# Fitting an antibody to a charged site on a bacterial zinc-binding protein

This site on a bacterial zinc-binding protein mixes glutamates and arginines with a few aliphatic residues. An antibody Fv that covers it must accommodate both signs of charge and compensate for the water it displaces. Nothing here has been assayed: all structures and effects on binding are a model's predictions.

Target sequence: MAPEITCECKAEEILLFPCAGGSNCGQIANSVAVRLTREGVGKIYCLAGIGAHIAGMIESARTAERIVALDGCAVACARKTIEHAGLPVTDWICVTNEGIEKNHEFQLSSEEIDLIARRTRESLARPVG

Starting Fv: VH: QVQLQESGPGLVKPSETLSLTCTVSGFSISSDSWHWVRQAPGKGLEWLGVIYPAGDTDYNTPFTSRLTISVDTSKNQFSLKLSSVTAADTAVYYCARQYRFIFDHWGQGTLVTVSS VL: EIVLTQSPDFQSVTPKEKVTITCRASQSVVTYLHWYQQKPDQSPKLLIKHASTLLSGIPSRFSGSGSGTDFTLTINSLEAEDAATYYCQQSLETPFTFGQGTKLEIK

Folding the sequences together gives this model.
């Protein structure tokens, strides 16, 4: 029985927006968001809904305590998508900035996923602003 | 009003399985992370493992082959099973709740002695 | 694995003196470092969370400081009831780890 994920954002919610990148780095970003959601650190949210400017999703996301953009590379698609919708990005994690090389092989390294999960937790330890 | 209470046999024979249950009251078990920590007599605290809200687990490296942590949401309980025990597994066993990044509630601990 | 090393292992202390306990992490834990007090035959009690935040109900003579790898627990004007073992613990990543403990005794 899977836990129910509610659509309601609370003032203390941490939202995780991974890019949908077509590289290992994009998929590492997604894997980290999924892992942190399963661990109860935050909740993975729909980047596509933000990109499509779905008003209900944008206003729900605006109430979150933290909005985390997880990007595979410095193009920063997740970050730019969120900012284009008029939302702040409180934490930005870029997989290639951590020394992970971009490729198109989708056998993801557990060590690399662990590293990016750690960097995300480190970012969350710092005060917003 | 969160309260945690460990229960289970206080004496376990070598090579058998140590089995403990933590009963949680005052809060639903399904929304937080739940940990087991132990302390051998006269020694320090040793983290054993965690079960996450989604049911995934992480175990401390020496225990990965012997430890199982599980949840029973209908009873609001989580459990520890440690197989193939030896005298070195004699310890006080604590259950604990992780809220966000801290252990904010601990059980009172239960001594388990591994002896013939 | 992140190793936490406390200093000292043991200290015999006169009441009303200042006590300082240190905890060094083998790699940065940012502020995911917490301090517990444990009296004989009791479960650990959280004193300080996130390096420096004192829990409600904990006497103000307790304080914590540090970030990254070097952390300090301070007891200003020690009282007899503070005789206990003190542990630091990191929660940045699993396996969560504890320091080896610092036992304080009253002279």
């Amino acid at each position: 029985m899977a836990p129910e994920i509610t659509c309601e954002c609370k003032a203390e919610e941490i939202l995780l927006f991974p890019c949908a990148g077509g590289s290992n780095c994009g998929q590492i970003a997604n894997s980290v968001a999924v892992r942190l959601t399963r661990e109860g650190v935050g909740k993975i949210y729909c980047l596509a809904g933000i990109g499509a400017h779905i008003a209900g999703m944008i206003e729900s996301a605006r109430t979150a305590e933290r909005i985390v953009a997880l990007d595979g590379c410095a193009v920063a698609c997740a970050r730019k998508t969120i900012e284009h919708a008029g939302l702040p990005v409180t934490d930005w994690i870029c997989v290639t900035n951590e020394g992970i090389e971009k490729n198109h092989e989708f056998q993801l390294s557990s060590e690399e996923i662990d590293l990016i999960a750690r960097r995300t937790r480190e970012s969350l330890a710092r005060p917003v602003g | 009003q969160v309260q945690l209470q460990e229960s289970g046999p206080g004496l376990v024979k070598p090579s058998e399985t140590l089995s403990l249950t933590c009963t949680v009251s005052g809060f639903s078990i399904s929304s937080d992370s739940w940990h087991w920590v132990r302390q051998a007599p006269g020694k320090g605290l040793e983290w054993l493992g965690v079960i996450y809200p989604a049911g995934d687990t992480d175990y401390n490296t020496p225990f990965t082959s012997r430890l199982t942590i599980s949840v029973d949401t209908s009873k609001n309980q989580f459990s520890l099973k440690l197989s193939s025990v030896t005298a070195a597994d004699t310890a006080v066993y604590y259950c604990a709740r992780q809220y966000r990044f801290i252990f904010d509630h601990w059980g009172q601990g239960t001594l388990v002695t591994v002896s013939s | 694995e992140i190793v936490l090393t406390q200093s000292p292992d043991f200290q015999s202390v006169t009441p009303k003196e200042k006590v300082t306990i240190t905890c060094r992490a083998s790699q940065s834990v940012v502020t995911y470092l917490h301090w517990y007090q444990q009296k004989p035959d009791q479960s650990p009690k959280l004193l300080i969370k996130h390096a420096s935040t004192l829990l409600s109900g904990i006497p103000s003579r307790f304080s914590g400081s540090g970030s990254g790898t070097d952390f300090t627990l301070t007891i200003n004007s020690l009282e007899a009831e503070d005789a206990a073992t003190y542990y630091c613990q990191q929660s940045l990543e699993t396996p969560f780890t504890f320091g080896q403990g610092t036992k304080l005794e009253i002279k």

Numbering runs sequentially along each chain, without an antibody scheme. Binder residues are marked heavy or light; other numbered residues are the target's. Each variant is made from, and compared with, the template, the best design so far.

## Methionine in place of heavy Ala54, leucine in place of heavy Phe103

Heavy Ala54, in CDR-H2, rests against Arg38 and hydrogen-bonds to it; heavy Phe103, in CDR-H3, has no lasting contact. The mutations are expected to raise affinity, and the variant becomes the template.

Methionine keeps the packing and one of two backbone hydrogen bonds. The pose shifts, light Leu92 leaves Arg121, and heavy Tyr99 bonds to Glu12. This reseating may explain the gain.

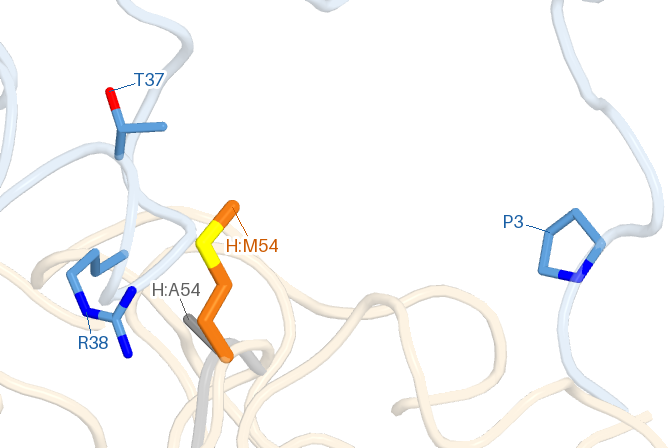
Methionine (orange) in place of heavy Ala54 (gray), with target Thr37 and Arg38 (blue). Throughout, dashed lines are the polar contacts of just the one model drawn; some don't hold up in repeat predictions, and the text doesn't count them.

## Lysine in place of heavy Tyr99, alanine in place of light Val30

Heavy Tyr99 bonds to Glu12, while light Val30, in CDR-L1, lies against Glu122 and Ala125. Our model suggests that the pair enhances recognition, so both carry forward.

Lysine makes no steady contact and alanine only grazes its neighbors, but heavy Phe101 now meets Arg121. Less bulk beside the target helix may permit a better fit.

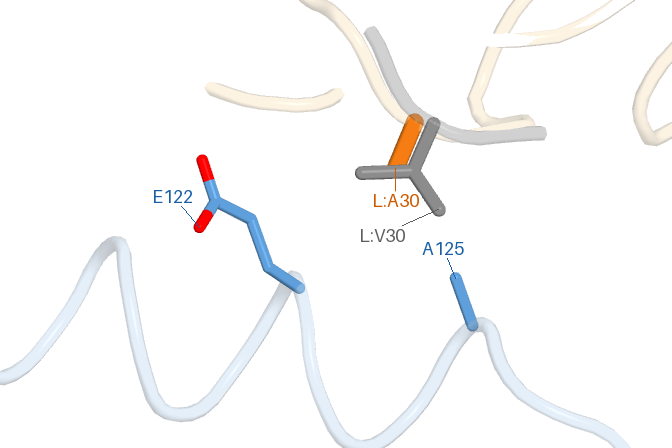
Alanine in place of light Val30, with Glu122 and Ala125.

## Asparagine in place of light Gln27, isoleucine in place of light Leu92

Light Gln27 brushes Arg118. Light Leu92, in CDR-L3, now covers Arg118, Arg121 and Glu122, with a backbone hydrogen bond to Arg121. From what the model says, these mutations likely diminish binding, and the template stands.

Asparagine loses contact, and isoleucine only skims all three residues, losing the bond. Branching nearer the backbone may fit this helix poorly.

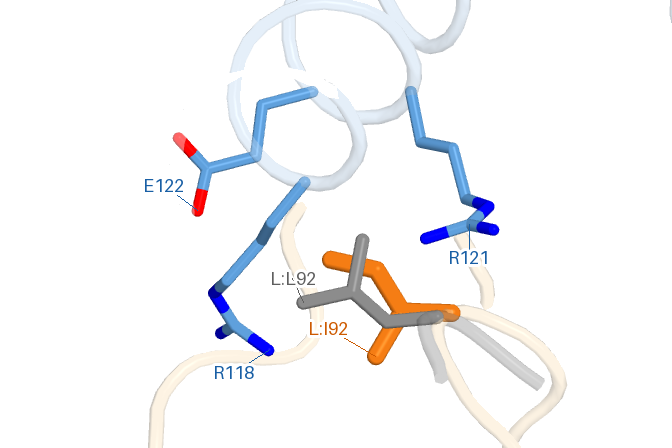
Isoleucine in place of light Leu92, with Arg118, Arg121 and Glu122.

## Proline in place of heavy Arg100, isoleucine in place of light Thr31

Heavy Arg100, in CDR-H3, forms a salt bridge with Glu65 and bonds to Glu12's backbone; light Thr31 grazes Ala125. This variant's affinity is estimated to be far below the template's, and it is dropped.

No reliable placement emerges. Proline removes the charge and constrains the loop, a plausible cause, though isoleucine may contribute.

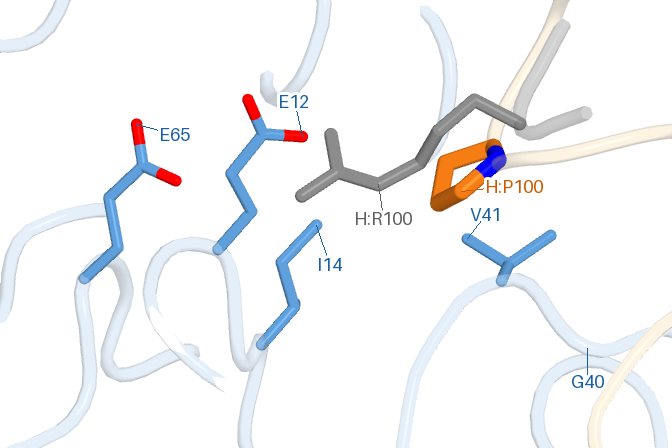
Proline in place of heavy Arg100, with Glu12, Ile14 and Glu65.

## Isoleucine in place of heavy Pro53, phenylalanine in place of light Tyr32

Heavy Pro53 touches Glu39; light Tyr32 lies on Arg121 and Ala125 and hydrogen-bonds to their backbones. The mutations are expected to lower affinity and are not kept.

Isoleucine meets Gly40 instead, while phenylalanine keeps the packing without the bonds. Heavy Phe101 gains Leu124, and heavy Asp58 escapes the like charge of Glu39. Losing proline's rigidity may outweigh those gains, but neither mutation is isolated.

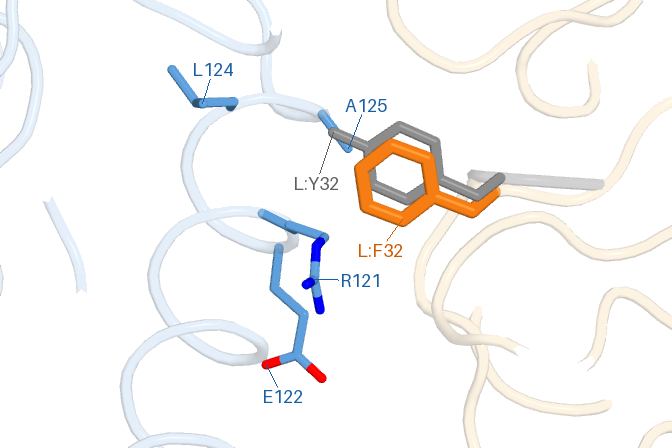
Phenylalanine in place of light Tyr32, with Arg121 and Ala125.

## Glutamate in place of heavy Tyr52, tyrosine in place of light Leu92

Heavy Tyr52, in CDR-H2, leans on Glu39; light Leu92 spans Arg118, Arg121 and Glu122. Our model suggests that the pair severely hinders recognition, so the template stays.

The complex cannot be modelled confidently. Glutamate may repel Glu39, and tyrosine may crowd the helix.

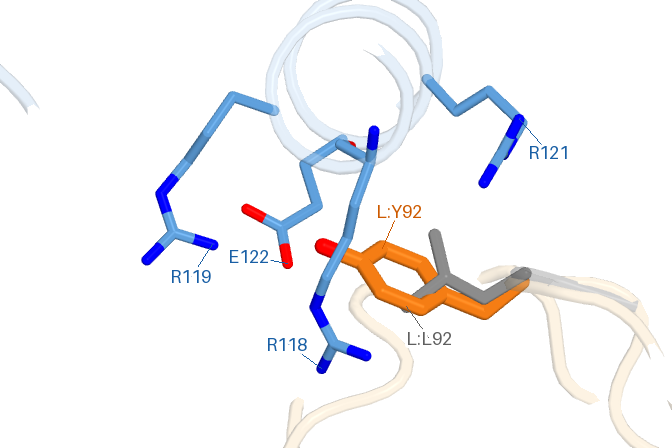
Tyrosine in place of light Leu92, overlaid on the template's pose, with Arg118, Arg121 and Glu122.

## Lysine in place of heavy Tyr52, tryptophan in place of light Thr31

Heavy Tyr52 covers Glu39, and light Thr31 just reaches Ala125. From what the model says, these mutations likely diminish binding sharply. Neither is retained.

No dependable pose results. Lysine's complementary charge may be no substitute for a ring, or tryptophan may be too large.

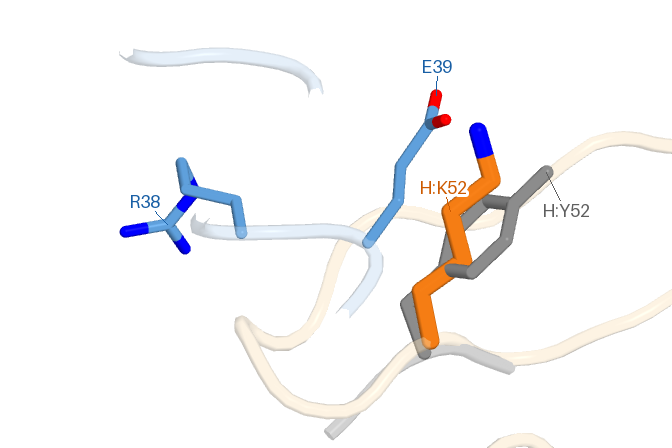
Lysine in place of heavy Tyr52, overlaid on the template's pose, with Arg38 and Glu39.

## Arginine in place of heavy Phe101, leucine in place of light Gln27

Heavy Phe101 nestles against Val41 and Arg121; light Gln27 brushes Arg118. Affinity is estimated to be far lower than that of the template, which stands.

The model finds no convincing arrangement. Arginine probably suits this spot badly, bringing positive charge to a greasy contact beside Arg121.

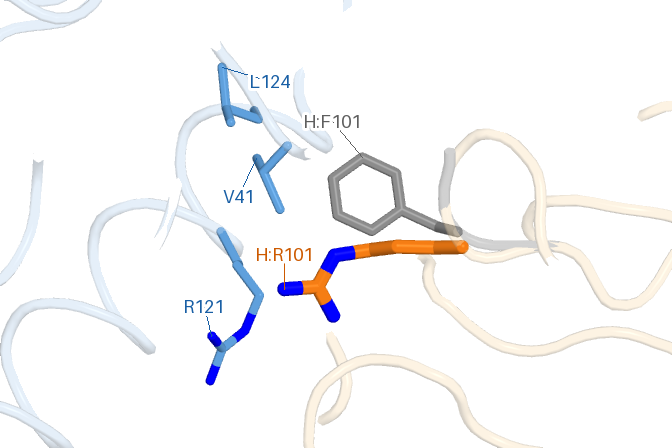
Arginine in place of heavy Phe101, overlaid on the template's pose, with Val41, Arg121 and Leu124.

## Asparagine in place of heavy Tyr52, methionine in place of light Ala30

Heavy Tyr52 rests on Glu39, while light Ala30 skims Glu122 and Ala125. The mutations are expected to lower affinity greatly and are discarded.

Placement is again uncertain. Asparagine lacks the ring's broad surface, and methionine adds bulk beside the helix; either could be responsible.

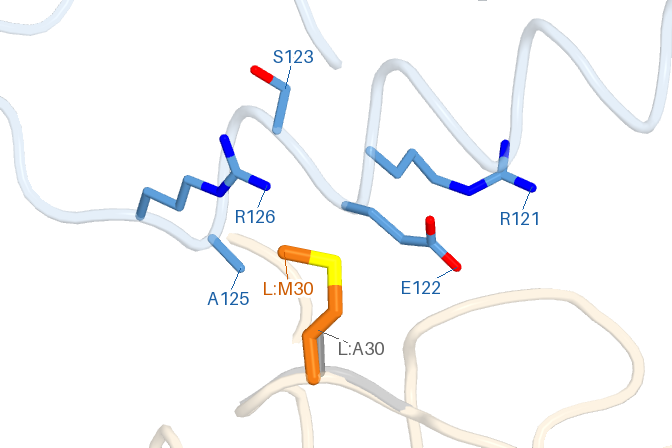
Methionine in place of light Ala30, overlaid on the template's pose, with Glu122 and Ala125.

## Tyrosine in place of heavy Asp56, asparagine in place of heavy Arg100

Heavy Asp56 pairs with Arg38, and heavy Arg100 with Glu65 and Glu12's backbone. Our model suggests that these mutations strongly hinder recognition, leaving the template unchanged.

There is no trustworthy pose, plausibly because neutral side chains remove two salt bridges at once.

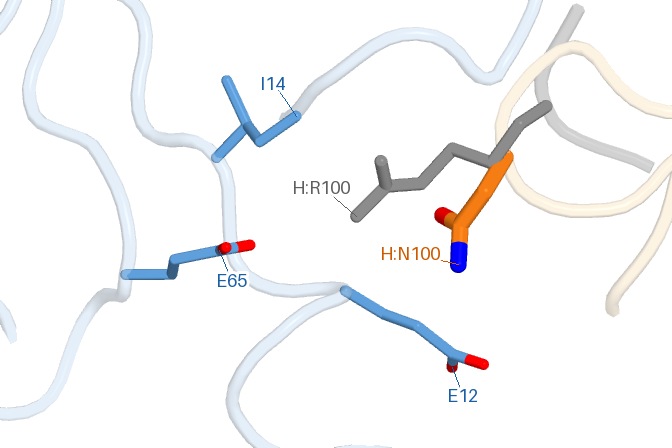
Asparagine in place of heavy Arg100, with Glu12, Ile14 and Glu65.

## Leucine in place of light Tyr32, glutamine in place of light Leu55

Light Tyr32 packs and hydrogen-bonds with Arg121 and Ala125; light Leu55, in CDR-L2, has no regular partner. From what the model says, the pair likely enhances binding, giving a new template.

Leucine retains the packing without the bonds, and glutamine makes no steady contact. Heavy Met54 gains Thr37, heavy Phe101 gains Leu124, and light Ala30 settles onto Glu122. Closer packing may more than repay the lost bonds.

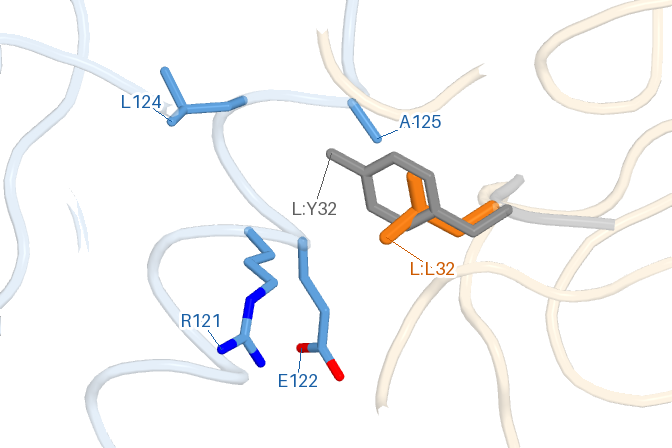
Leucine in place of light Tyr32, with Arg121, Glu122, Leu124 and Ala125.

## Lysine in place of light Thr31, tryptophan in place of light Glu93

Light Thr31 grazes Ala125, and light Glu93 forms a salt bridge with Arg118. This variant's affinity is estimated to be below the template's, so it is set aside.

Lysine still only grazes Ala125. Tryptophan spreads over Arg35, Asp114, Ala117, Arg118 and Arg121, while heavy Met54 loses Thr37. The added surface apparently cannot replace the charge pair.

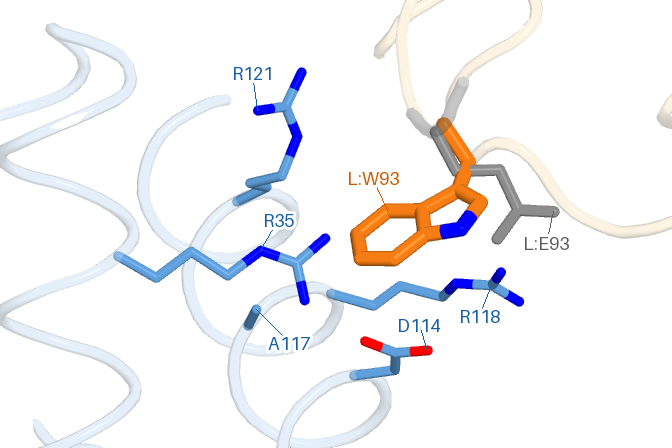
Tryptophan in place of light Glu93, with Arg35, Asp114, Ala117, Arg118 and Arg121.

## Asparagine in place of heavy Asp56, phenylalanine in place of light Leu92

Heavy Asp56 pairs with Arg38; light Leu92 contacts Arg118 and Glu122 and bonds to Arg121. The mutations are expected to reduce affinity steeply, and the template holds.

The model cannot settle on a pose. Asparagine keeps aspartate's shape without its charge, which may matter, as may aromatic bulk against the helix.

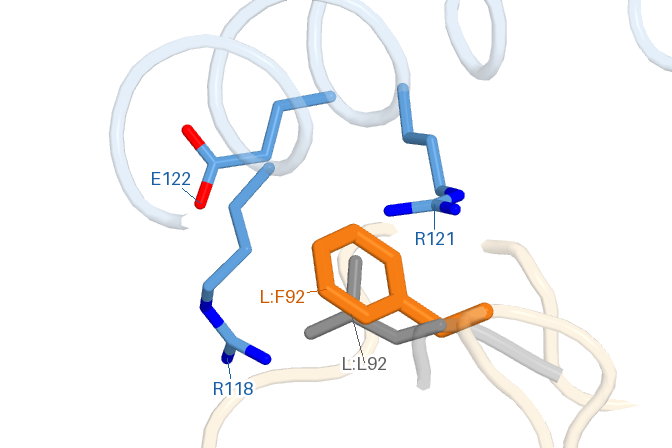
Phenylalanine in place of light Leu92, with Arg118, Arg121 and Glu122.

## Alanine in place of heavy Gly26, arginine in place of heavy Tyr52

Heavy Gly26, in CDR-H1, has no stable contact; heavy Tyr52 lies on Glu39. Our model suggests that the pair greatly hinders recognition, so neither carries forward.

Alanine gains no contact, and arginine touches Glu39 without a salt bridge. Heavy Pro53 loses Glu39 and heavy Met54 loses Thr37, although heavy Asp58 no longer sits near Glu39. The ring may help seat the whole loop.

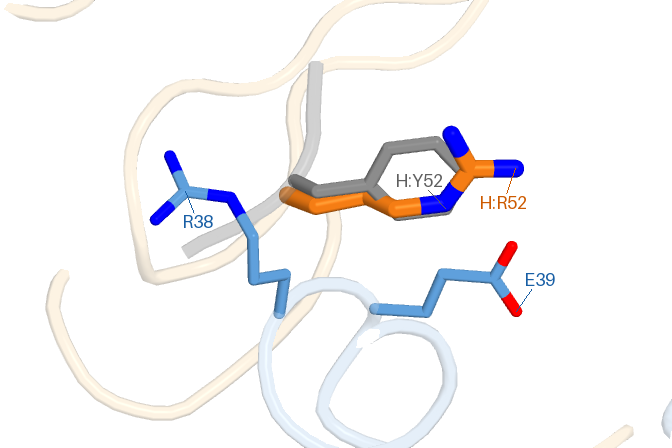
Arginine in place of heavy Tyr52, with Arg38 and Glu39.

## Leucine in place of heavy Met54, tyrosine in place of light Leu32

Heavy Met54 covers Thr37 and Arg38; light Leu32 covers Arg121 and Ala125. From what the model says, these mutations likely diminish binding severely, and the template remains.

Leucine holds Arg38 but misses Thr37. Tyrosine restores its hydrogen bonds and light Leu92 regains packing against Arg121, but heavy Phe101 loses Leu124 and light Ala30 loosens from Glu122. Distributed packing seems to matter more than those bonds, though both mutations may contribute.

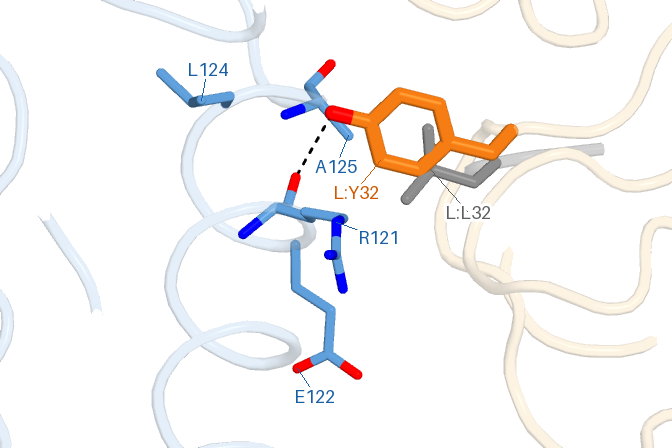
Tyrosine in place of light Leu32, with Arg121, Glu122, Leu124 and Ala125.

## The resulting design

The best design overall is: VH: QVQLQESGPGLVKPSETLSLTCTVSGFSISSDSWHWVRQAPGKGLEWLGVIYPMGDTDYNTPFTSRLTISVDTSKNQFSLKLSSVTAADTAVYYCARQKRFILDHWGQGTLVTVSS VL: EIVLTQSPDFQSVTPKEKVTITCRASQSVATLLHWYQQKPDQSPKLLIKHASTLQSGIPSRFSGSGSGTDFTLTINSLEAEDAATYYCQQSLETPFTFGQGTKLEIK

It carries heavy Met54, Lys99 and Leu103, and light Ala30, Leu32 and Gln55. It is predicted to bind far better than the starting Fv, with moderate confidence in the interface.

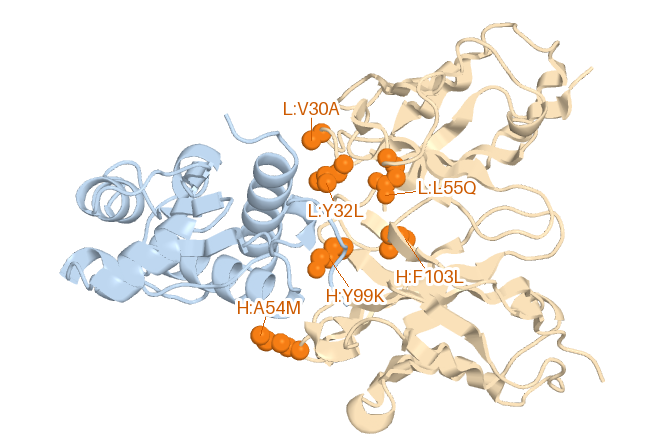
The whole complex, with the target pale blue, the binder pale orange and mutated side chains as orange spheres.

## What the target wants

The predictions favor matched charges: heavy Asp56 against Arg38, heavy Arg100 against Glu12 and Glu65, and light Glu93 against Arg118. They also favor rings at heavy Tyr52, over Glu39, and heavy Phe101, over Val41, Arg121 and Leu124. Rigid heavy Pro53 and flexible heavy Met54 cover Thr37 through Gly40, while modest aliphatic side chains at light Ala30, Leu32 and Leu92 suit the helix from Arg118 to Ala125.

Because mutations come in pairs, these individual preferences remain inferences. The predictions argue against removing salt bridges, replacing those aromatic rings with polar or charged side chains, and crowding the helix with bulky light-chain residues.